Researcher: The target is a FIVAR domain-containing protein from Streptococcus pneumoniae, and the binder is an antibody Fv, numbered sequentially along each chain.

Target: TDAKQSEVNSETASLKTAISRLNTDKVELENQLKIAQGKTETDFSMGSWTVLSTAQNKAQEVKDNGTATQDQINEAEQNLKTALAGLTVDKSQLESKLTDTASK

Starting antibody: VH: QVQLVQSGAEVKKPGSSVKVSCRASGGTLSGAFVSWVRQAPGQGLEWMGGIHYFDGNAHYAQKFQGRVTITADASTSTAYMELSSLRSEDTAVYYCARLEVKPGSGPSLFDAQTDYWGQGTLVTVSS VL: AIRMTQSPSSVSASVGDRVTITCRASQSINNELAWYQQKPGKAPKLLIYSASRLQSGVPSRFSGSGSGTDFTLTISSLQPEDFATYYCQQLFKPPLTFGPGTKVDIK

Backbone model:
Amino acid sequence: TDAKQSEVNSETASLKTAISRLNTDKVELENQLKIAQGKTETDFSMGSWTVLSTAQNKAQEVKDNGTATQDQINEAEQNLKTALAGLTVDKSQLESKLTDTASK
Amino acid sequence: QVQLVQSGAEVKKPGSSVKVSCRASGGTLSGAFVSWVRQAPGQGLEWMGGIHYFDGNAHYAQKFQGRVTITADASTSTAYMELSSLRSEDTAVYYCARLEVKPGSGPSLFDAQTDYWGQGTLVTVSS
Amino acid sequence: AIRMTQSPSSVSASVGDRVTITCRASQSINNELAWYQQKPGKAPKLLIYSASRLQSGVPSRFSGSGSGTDFTLTISSLQPEDFATYYCQQLFKPPLTFGPGTKVDIK
Repeated sequence: TDAKQSEVNSETASLKTAISRLNTDKVELENQLKIAQGKTETDFSMGSWTVLSTAQNKAQEVKDNGTATQDQINEAEQNLKTALAGLTVDKSQLESKLTDTASK
Repeated sequence: QVQLVQSGAEVKKPGSSVKVSCRASGGTLSGAFVSWVRQAPGQGLEWMGGIHYFDGNAHYAQKFQGRVTITADASTSTAYMELSSLRSEDTAVYYCARLEVKPGSGPSLFDAQTDYWGQGTLVTVSS
Repeated sequence: AIRMTQSPSSVSASVGDRVTITCRASQSINNELAWYQQKPGKAPKLLIYSASRLQSGVPSRFSGSGSGTDFTLTISSLQPEDFATYYCQQLFKPPLTFGPGTKVDIK
């Protein structure tokens, strides 16, 4: 009786986990990861880049986690959006790129 | 809760190399940036280089380019700095320092700051 | 590389005095500037980050201001334990250079 109840409880927990994964949506997380992948470190300040790379690492971890909950996905997505919005342009690198383009 | 523990003091001859380790305990190194900073006796702080643990991308001050190699081992939460072709002017205390990302308050939602320093490693170069 | 300067190189002051230390960057670093306190034989200790944000556990008599190229650390009422050397560091882009330091002696 205790063994059968333990088996039912374990199977119920596994089913709840599987249902939670089936109901999750990672589309926006994946979109934000693609945007982040297009950024070039030397275009931005070191501090803002470190914030982005930290958020990007966590977002990739969540994307690859087949049992991530929607709450985990939403948090990683929001942190990545915030890091992307917080990127600070290194004006000296931008000026260098504009000079190179003009010399062509 | 993060502590950075460095390897012990070393005495080296000119022309040799030294490798200093910096192990993080009580946290992870994922997404962090670790700097190496040295201080010669009676002198100021000198940034040597640093490394991002996420992609292993290292940066070096021009003065040390070609003589310093900075690496990280995520499985042991340890960063390393190796300085080659040692000279007497390389005698200094060598520090590791970790740049952390914390949630911001007010308008900034995230801040990066260097809050953790190792205890320092004295490297003495003498003949 | 972004060059950092500090002024003054040293200062002698009495307990209770207001001490102001300035730091200048050779190009804009926005607000990506930290201030450290270092006592002999010890690792540096973070006081101020992002130019003006006070690190947890640091007394409120310490404050930072500035953006762009000009930055100031202020100790509003100097205490005996504030005898130390103070460094600024830019965190805008590698190499993450330090200022040369300002030694504060208490008379």

What is the site like?

Modeller: It centres on the helical stretch from target Met46 to Asn57, with Glu41 and the loop around Asp90 nearby. All structures and binding effects here are computed and would need testing at the bench.

Researcher: Does histidine in place of light-chain Gln27 give the target a stronger partner?

Modeller: No, a predicted equivalent. Glutamine only grazes target Asp90 and Ser92, and histidine makes no lasting contact, so little seems at stake.

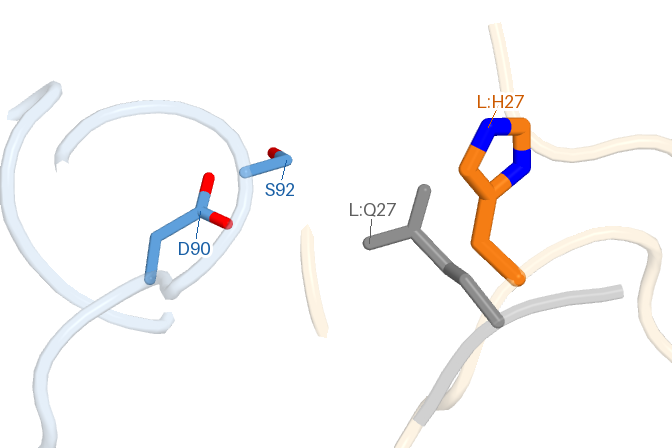
Histidine in place of light-chain Gln27 near target Asp90 and Ser92, with old side chains gray, new ones orange and the target blue. Throughout, dashed lines are the polar contacts of just the one model drawn; the discussion ignores those that don't recur across predictions.

Researcher: How does threonine in place of light-chain Leu91 change affinity?

Modeller: Probably not at all. Both just brush target Met46 and Gly47, so a smaller, polar residue appears tolerable.

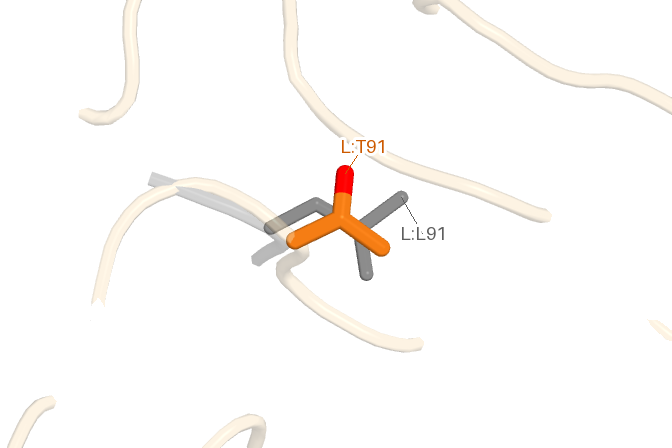
Threonine in place of light-chain Leu91, with no target residue close enough to draw.

Researcher: True or false: binding weakens with tyrosine in place of heavy-chain His59 and light-chain Glu32, and isoleucine in place of light-chain Leu91 and Phe92.

Modeller: True, as predicted, and no reliable pose emerges. His59 hydrogen-bonds to target Glu41, Glu32 to target Ser45 and Gly47, and Phe92 rests against target Ser45 and Asp90. Disturbing them together may cost too much.

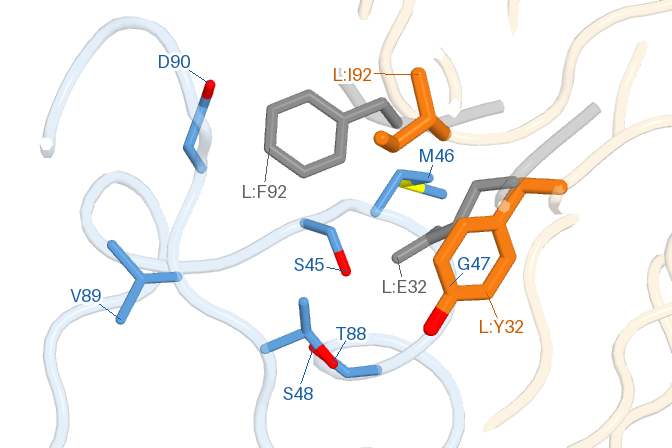
Isoleucine in place of light-chain Phe92 and tyrosine in place of Glu32, near target Ser45, Met46 and Asp90.

Researcher: Does tyrosine in place of heavy-chain Gln113 make a stronger partner?

Modeller: Yes, a stronger one by prediction, and it becomes the template. Neither residue holds the target, so the effect may be indirect, through loop shape. Heavy-chain Asp55 gains a hydrogen bond to target Ser53 and heavy-chain Val101 meets target Gly47, while heavy-chain Asn57 releases target Glu41.

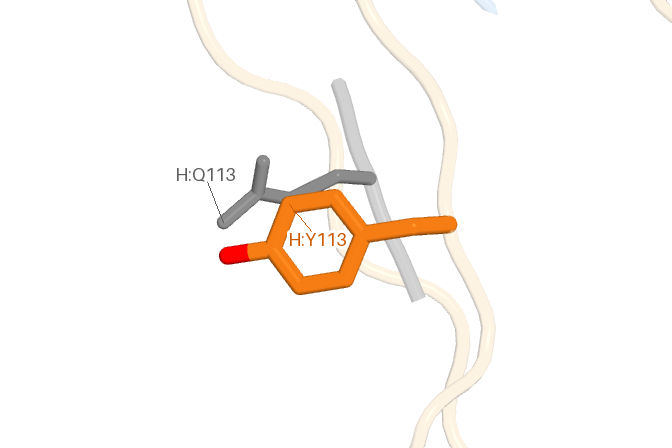
Tyrosine in place of heavy-chain Gln113, with no target residue within drawing range.

Researcher: What happens to affinity with threonine in place of heavy-chain Leu99, glycine in place of heavy-chain Leu109 and aspartate in place of light-chain Glu32?

Modeller: It probably stays unchanged. Position 99 loosens on target Met46 and 109 leaves target Gly86, perhaps offset by a new hydrogen bond from heavy-chain His52 to target Thr50.

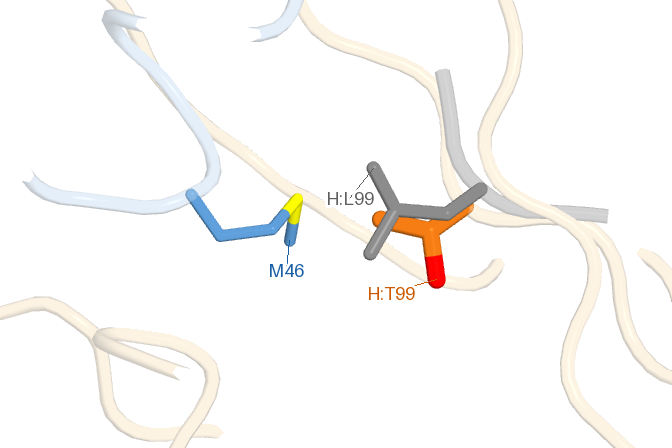
Threonine in place of heavy-chain Leu99, beside target Met46.

Researcher: True or false: binding weakens with heavy-chain isoleucine in place of Phe33, glycine in place of Leu109 and valine in place of Phe110.

Modeller: False; predicted binding improves, and this is the new template. Isoleucine keeps contact with target Met46, glycine gives up Gly86, and valine trades Ser48, Val51 and Gly86 for Gly47. Smaller residues may sit better against this helix, though no mutation can be credited alone.

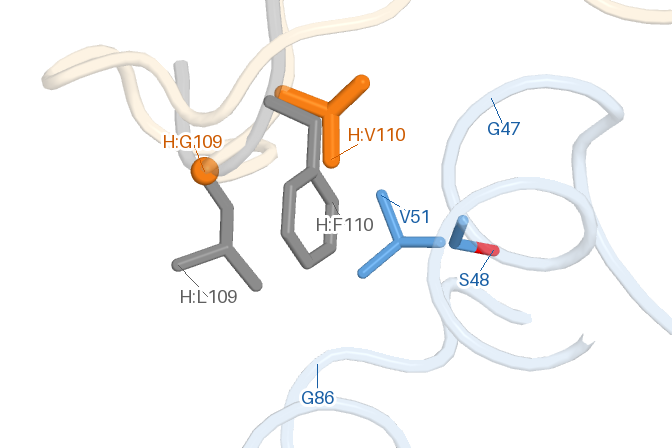
Heavy-chain valine in place of Phe110 and glycine in place of Leu109, near target Gly47, Ser48, Val51 and Gly86.

Researcher: Is the partner stronger with threonine in place of heavy-chain Ile33 and light-chain Leu96, alanine in place of heavy-chain Leu99 and phenylalanine in place of light-chain Leu91?

Modeller: No, it is predicted to be far weaker, with no dependable pose. All four template residues border target Met46, and shrinking three plausibly strips the methionine of its hydrophobic cover.

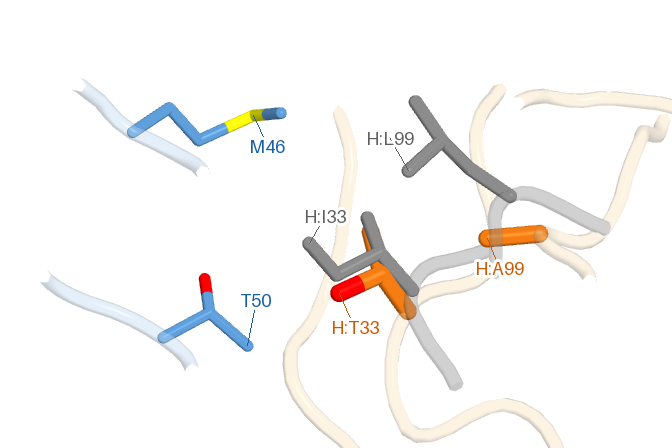
Heavy-chain threonine in place of Ile33 and alanine in place of Leu99, overlaid on the earlier pose near target Met46 and Thr50.

Researcher: How does affinity respond to heavy-chain valine in place of Asp55 and aspartate in place of Ser108, with light-chain phenylalanine in place of Leu91 and glutamine in place of Leu96?

Modeller: It probably falls sharply, and the pose is uncertain. Valine cannot keep the hydrogen bond to target Ser53, aspartate brings charge near Gly86 and Thr88, and glutamine puts a polar group by Met46. Any could contribute.

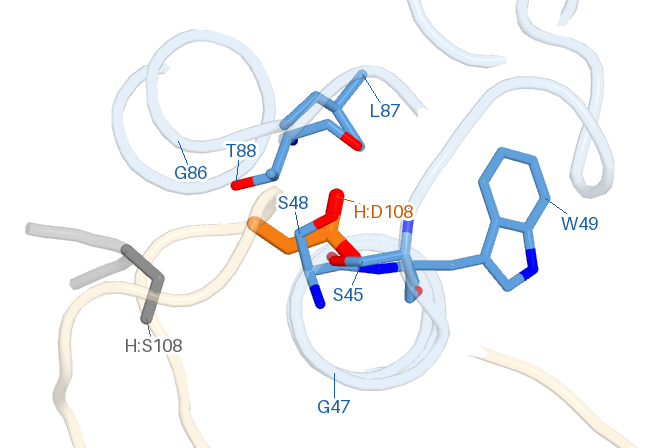
Aspartate in place of heavy-chain Ser108, overlaid on the earlier pose near target Ser48, Gly86 and Thr88.

Researcher: True or false: isoleucine in place of heavy-chain Val101 weakens binding.

Modeller: False; modelled binding is just as good. Both lie against target Gly47 and Thr50, so the extra carbon seems to add little.

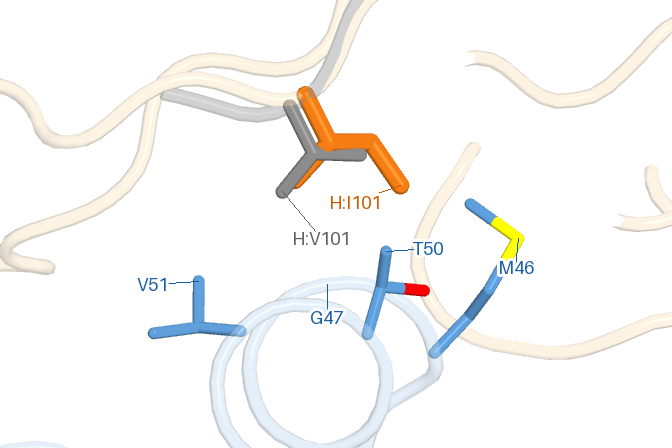
Isoleucine in place of heavy-chain Val101, near target Gly47 and Thr50.

Researcher: Do we get a stronger partner from heavy-chain tryptophan in place of Phe54, serine in place of Asn57 and alanine in place of Val101, plus glutamine in place of light-chain Glu32?

Modeller: No, a weaker one is predicted. Tryptophan and alanine keep their predecessors' contacts, but serine loses the hydrogen bond to target Glu41. Light-chain Gln27 and Lys93 also lose theirs to target Asp90 and Thr42, which may explain the drop.

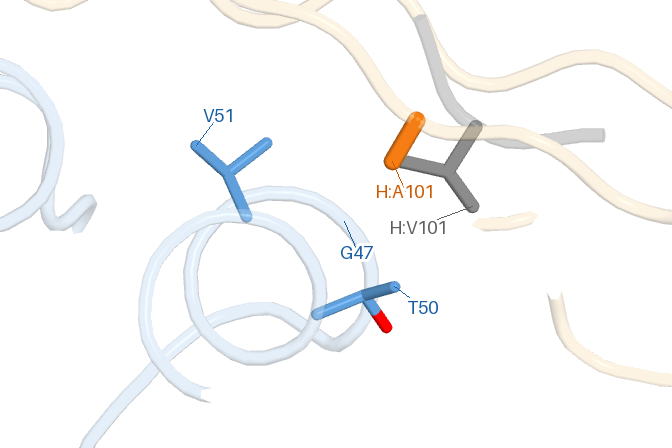
Alanine in place of heavy-chain Val101, near target Gly47, Thr50 and Val51.

Researcher: How is affinity affected by methionine in place of heavy-chain Phe54 and Asp55, glutamate in place of heavy-chain Val101 and isoleucine in place of light-chain Leu91?

Modeller: It probably drops steeply, with no settled pose. Glutamate is one suspect, since burying a charge against uncharged target Gly47 and Thr50 would be costly.

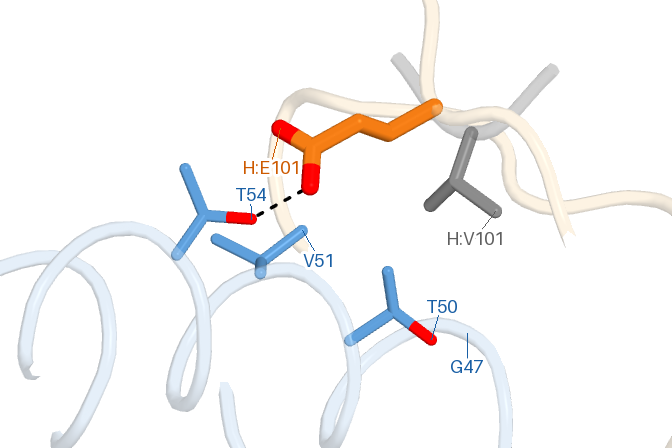
Glutamate in place of heavy-chain Val101, near target Gly47, Thr50, Val51 and Thr54.

Researcher: True or false: binding weakens with heavy-chain threonine in place of Ser30, leucine in place of Asp55, isoleucine in place of Val101 and valine in place of Lys102.

Modeller: False; predicted binding improves, making this the template. Leucine swaps a hydrogen bond to target Ser53 for packing against target Ser53 and Asn57, and may be easier to bury than aspartate. Isoleucine alone changes little, and positions 30 and 102 make no steady contact, though indirect effects remain possible.

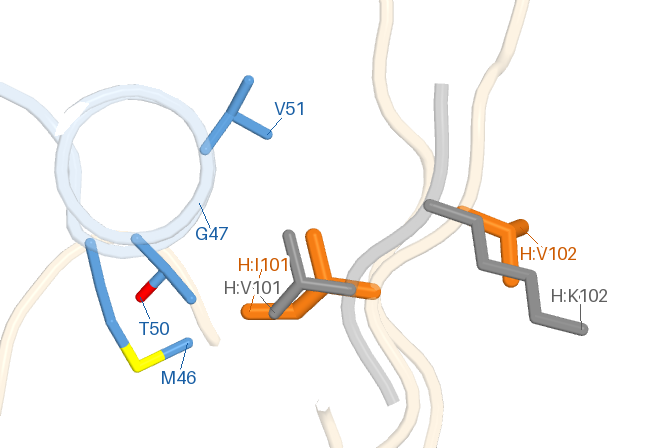
Heavy-chain isoleucine in place of Val101 and valine in place of Lys102, near target Gly47, Thr50 and Val51.

Researcher: Does heavy-chain serine in place of Thr30, aspartate in place of Gly56 and proline in place of Ser108, with aspartate in place of light-chain Glu32, make a stronger partner?

Modeller: No, a computed equivalent. Proline loses target Thr88, but heavy-chain Asn57 hydrogen-bonds to target Glu41. The other mutated positions have little or no contact.

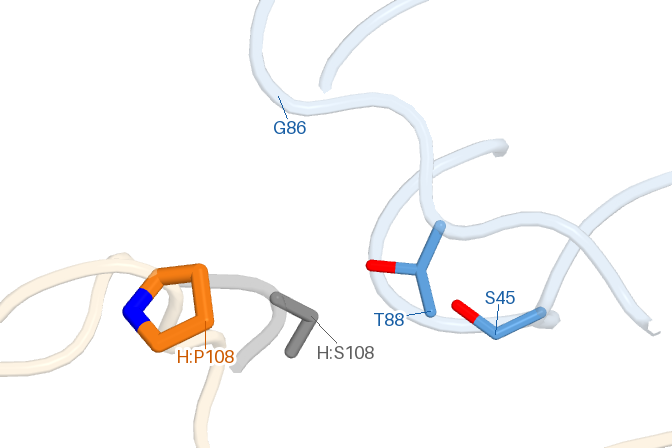
Proline in place of heavy-chain Ser108, near target Ser45, Gly86 and Thr88.

Researcher: How does affinity change with phenylalanine in place of heavy-chain His52, and light-chain serine in place of Asn30 and lysine in place of Arg53?

Modeller: It probably falls. Histidine skims target Thr50 and Thr54, whereas phenylalanine presses against Met46 and Thr50. Light-chain Lys93 loses its packing with target Thr42, but the contacts offer no clear explanation.

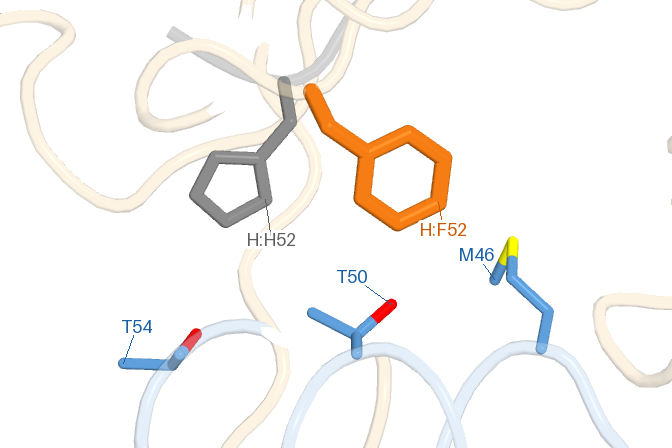
Phenylalanine in place of heavy-chain His52, near target Met46, Thr50 and Thr54.

Researcher: True or false: binding weakens with heavy-chain leucine in place of Ile33 and Phe54, proline in place of Tyr53 and threonine in place of Val110.

Modeller: False; it is expected to hold. Positions 53 and 54 make no steady contact here, and 33 only a faint one. Threonine, shaped like valine, stays lightly against target Gly47.

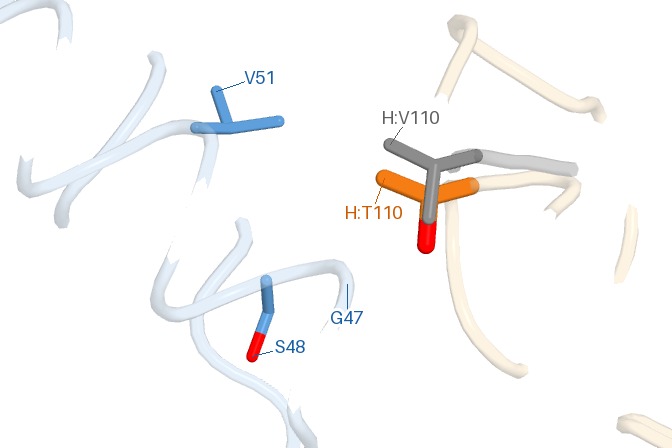
Threonine in place of heavy-chain Val110, near target Gly47, Ser48 and Val51.

Researcher: Is the partner stronger with heavy-chain phenylalanine in place of His52, Leu55 and Tyr113, and valine in place of Leu99?

Modeller: No, weaker by prediction. The ring at 52 reaches target Met46 and that at 55 meets Trp49, Thr50 and Ser53, but valine loses Met46. Added aromatic contact apparently does not compensate.

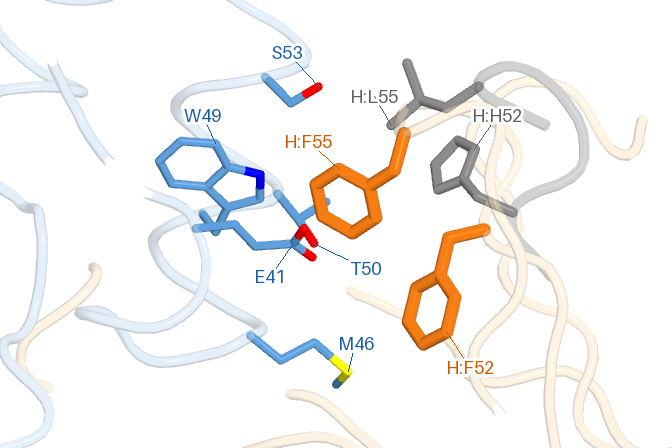
Heavy-chain phenylalanine in place of Leu55 and His52, with the old binder overlaid on the new pose near target Met46, Trp49, Thr50 and Ser53.

Researcher: How does affinity fare with leucine in place of heavy-chain Pro107, and light-chain phenylalanine in place of Leu91 and valine in place of Phe92?

Modeller: It probably falls a long way, leaving no trustworthy pose. Phe92 covers target Ser45 and Asp90 and shares a backbone hydrogen bond with Met46. Removing its ring while enlarging its neighbour may distort that fit.

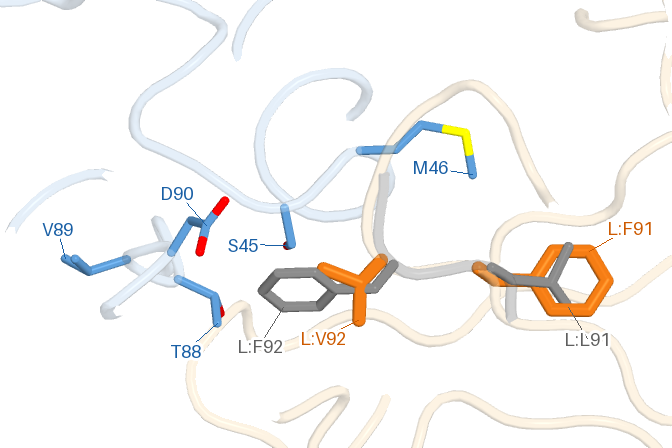
Light-chain valine in place of Phe92 and phenylalanine in place of Leu91, overlaid on the earlier pose near target Ser45, Met46 and Asp90.

Researcher: True or false: lysine in place of heavy-chain Asn57 weakens binding.

Modeller: False; predicted binding is about the same. A faint contact with target Glu41 becomes a salt bridge, but heavy-chain Leu55 loses target Asn57, possibly cancelling the gain.

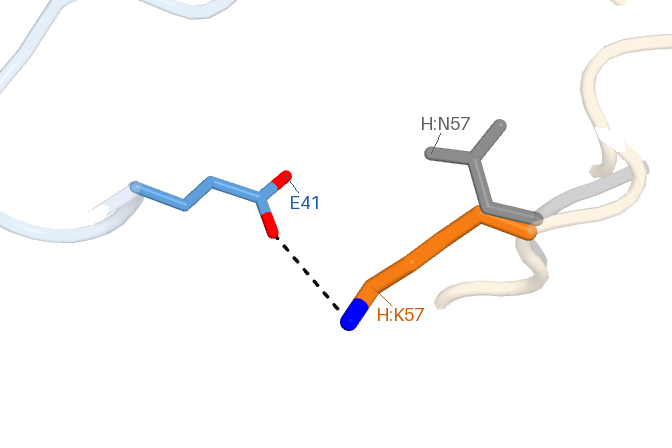
Lysine in place of heavy-chain Asn57, beside target Glu41.

Researcher: Which design is best overall?

Modeller: The last template, predicted to bind far better than the start. It carries heavy-chain Thr30, Ile33, Leu55, Ile101, Val102, Gly109, Val110 and Tyr113.

Its sequence: VH: QVQLVQSGAEVKKPGSSVKVSCRASGGTLTGAIVSWVRQAPGQGLEWMGGIHYFLGNAHYAQKFQGRVTITADASTSTAYMELSSLRSEDTAVYYCARLEIVPGSGPSGVDAYTDYWGQGTLVTVSS VL: AIRMTQSPSSVSASVGDRVTITCRASQSINNELAWYQQKPGKAPKLLIYSASRLQSGVPSRFSGSGSGTDFTLTISSLQPEDFATYYCQQLFKPPLTFGPGTKVDIK

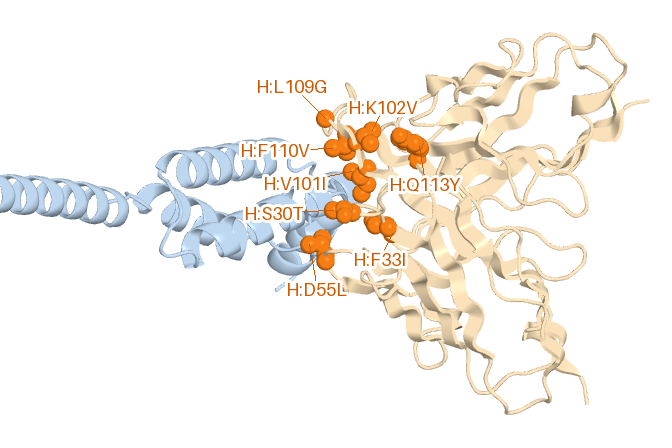
The final complex, with the target pale blue, the binder pale orange and mutated side chains as orange spheres.

Researcher: What does this target want from a binder?

Modeller: The predictions favor hydrophobic cover for target Met46 from heavy-chain Leu99 and light-chain Pro94 and Leu96, with light-chain Phe92 bonding to its backbone. Along the helix they favor aliphatic residues at heavy-chain 55, 101 and 110. At the edges, heavy-chain His59 hydrogen-bonds to target Glu41, while light-chain Gln27 and Lys93 give target Asp90 a hydrogen bond and a salt bridge.

They disfavor thinning the cover around Met46, losing the ring at light-chain 92, charge at heavy-chain 101, and phenylalanine at light-chain 91 or heavy-chain 52. Each appears only alongside other mutations, so these cautions are inferences.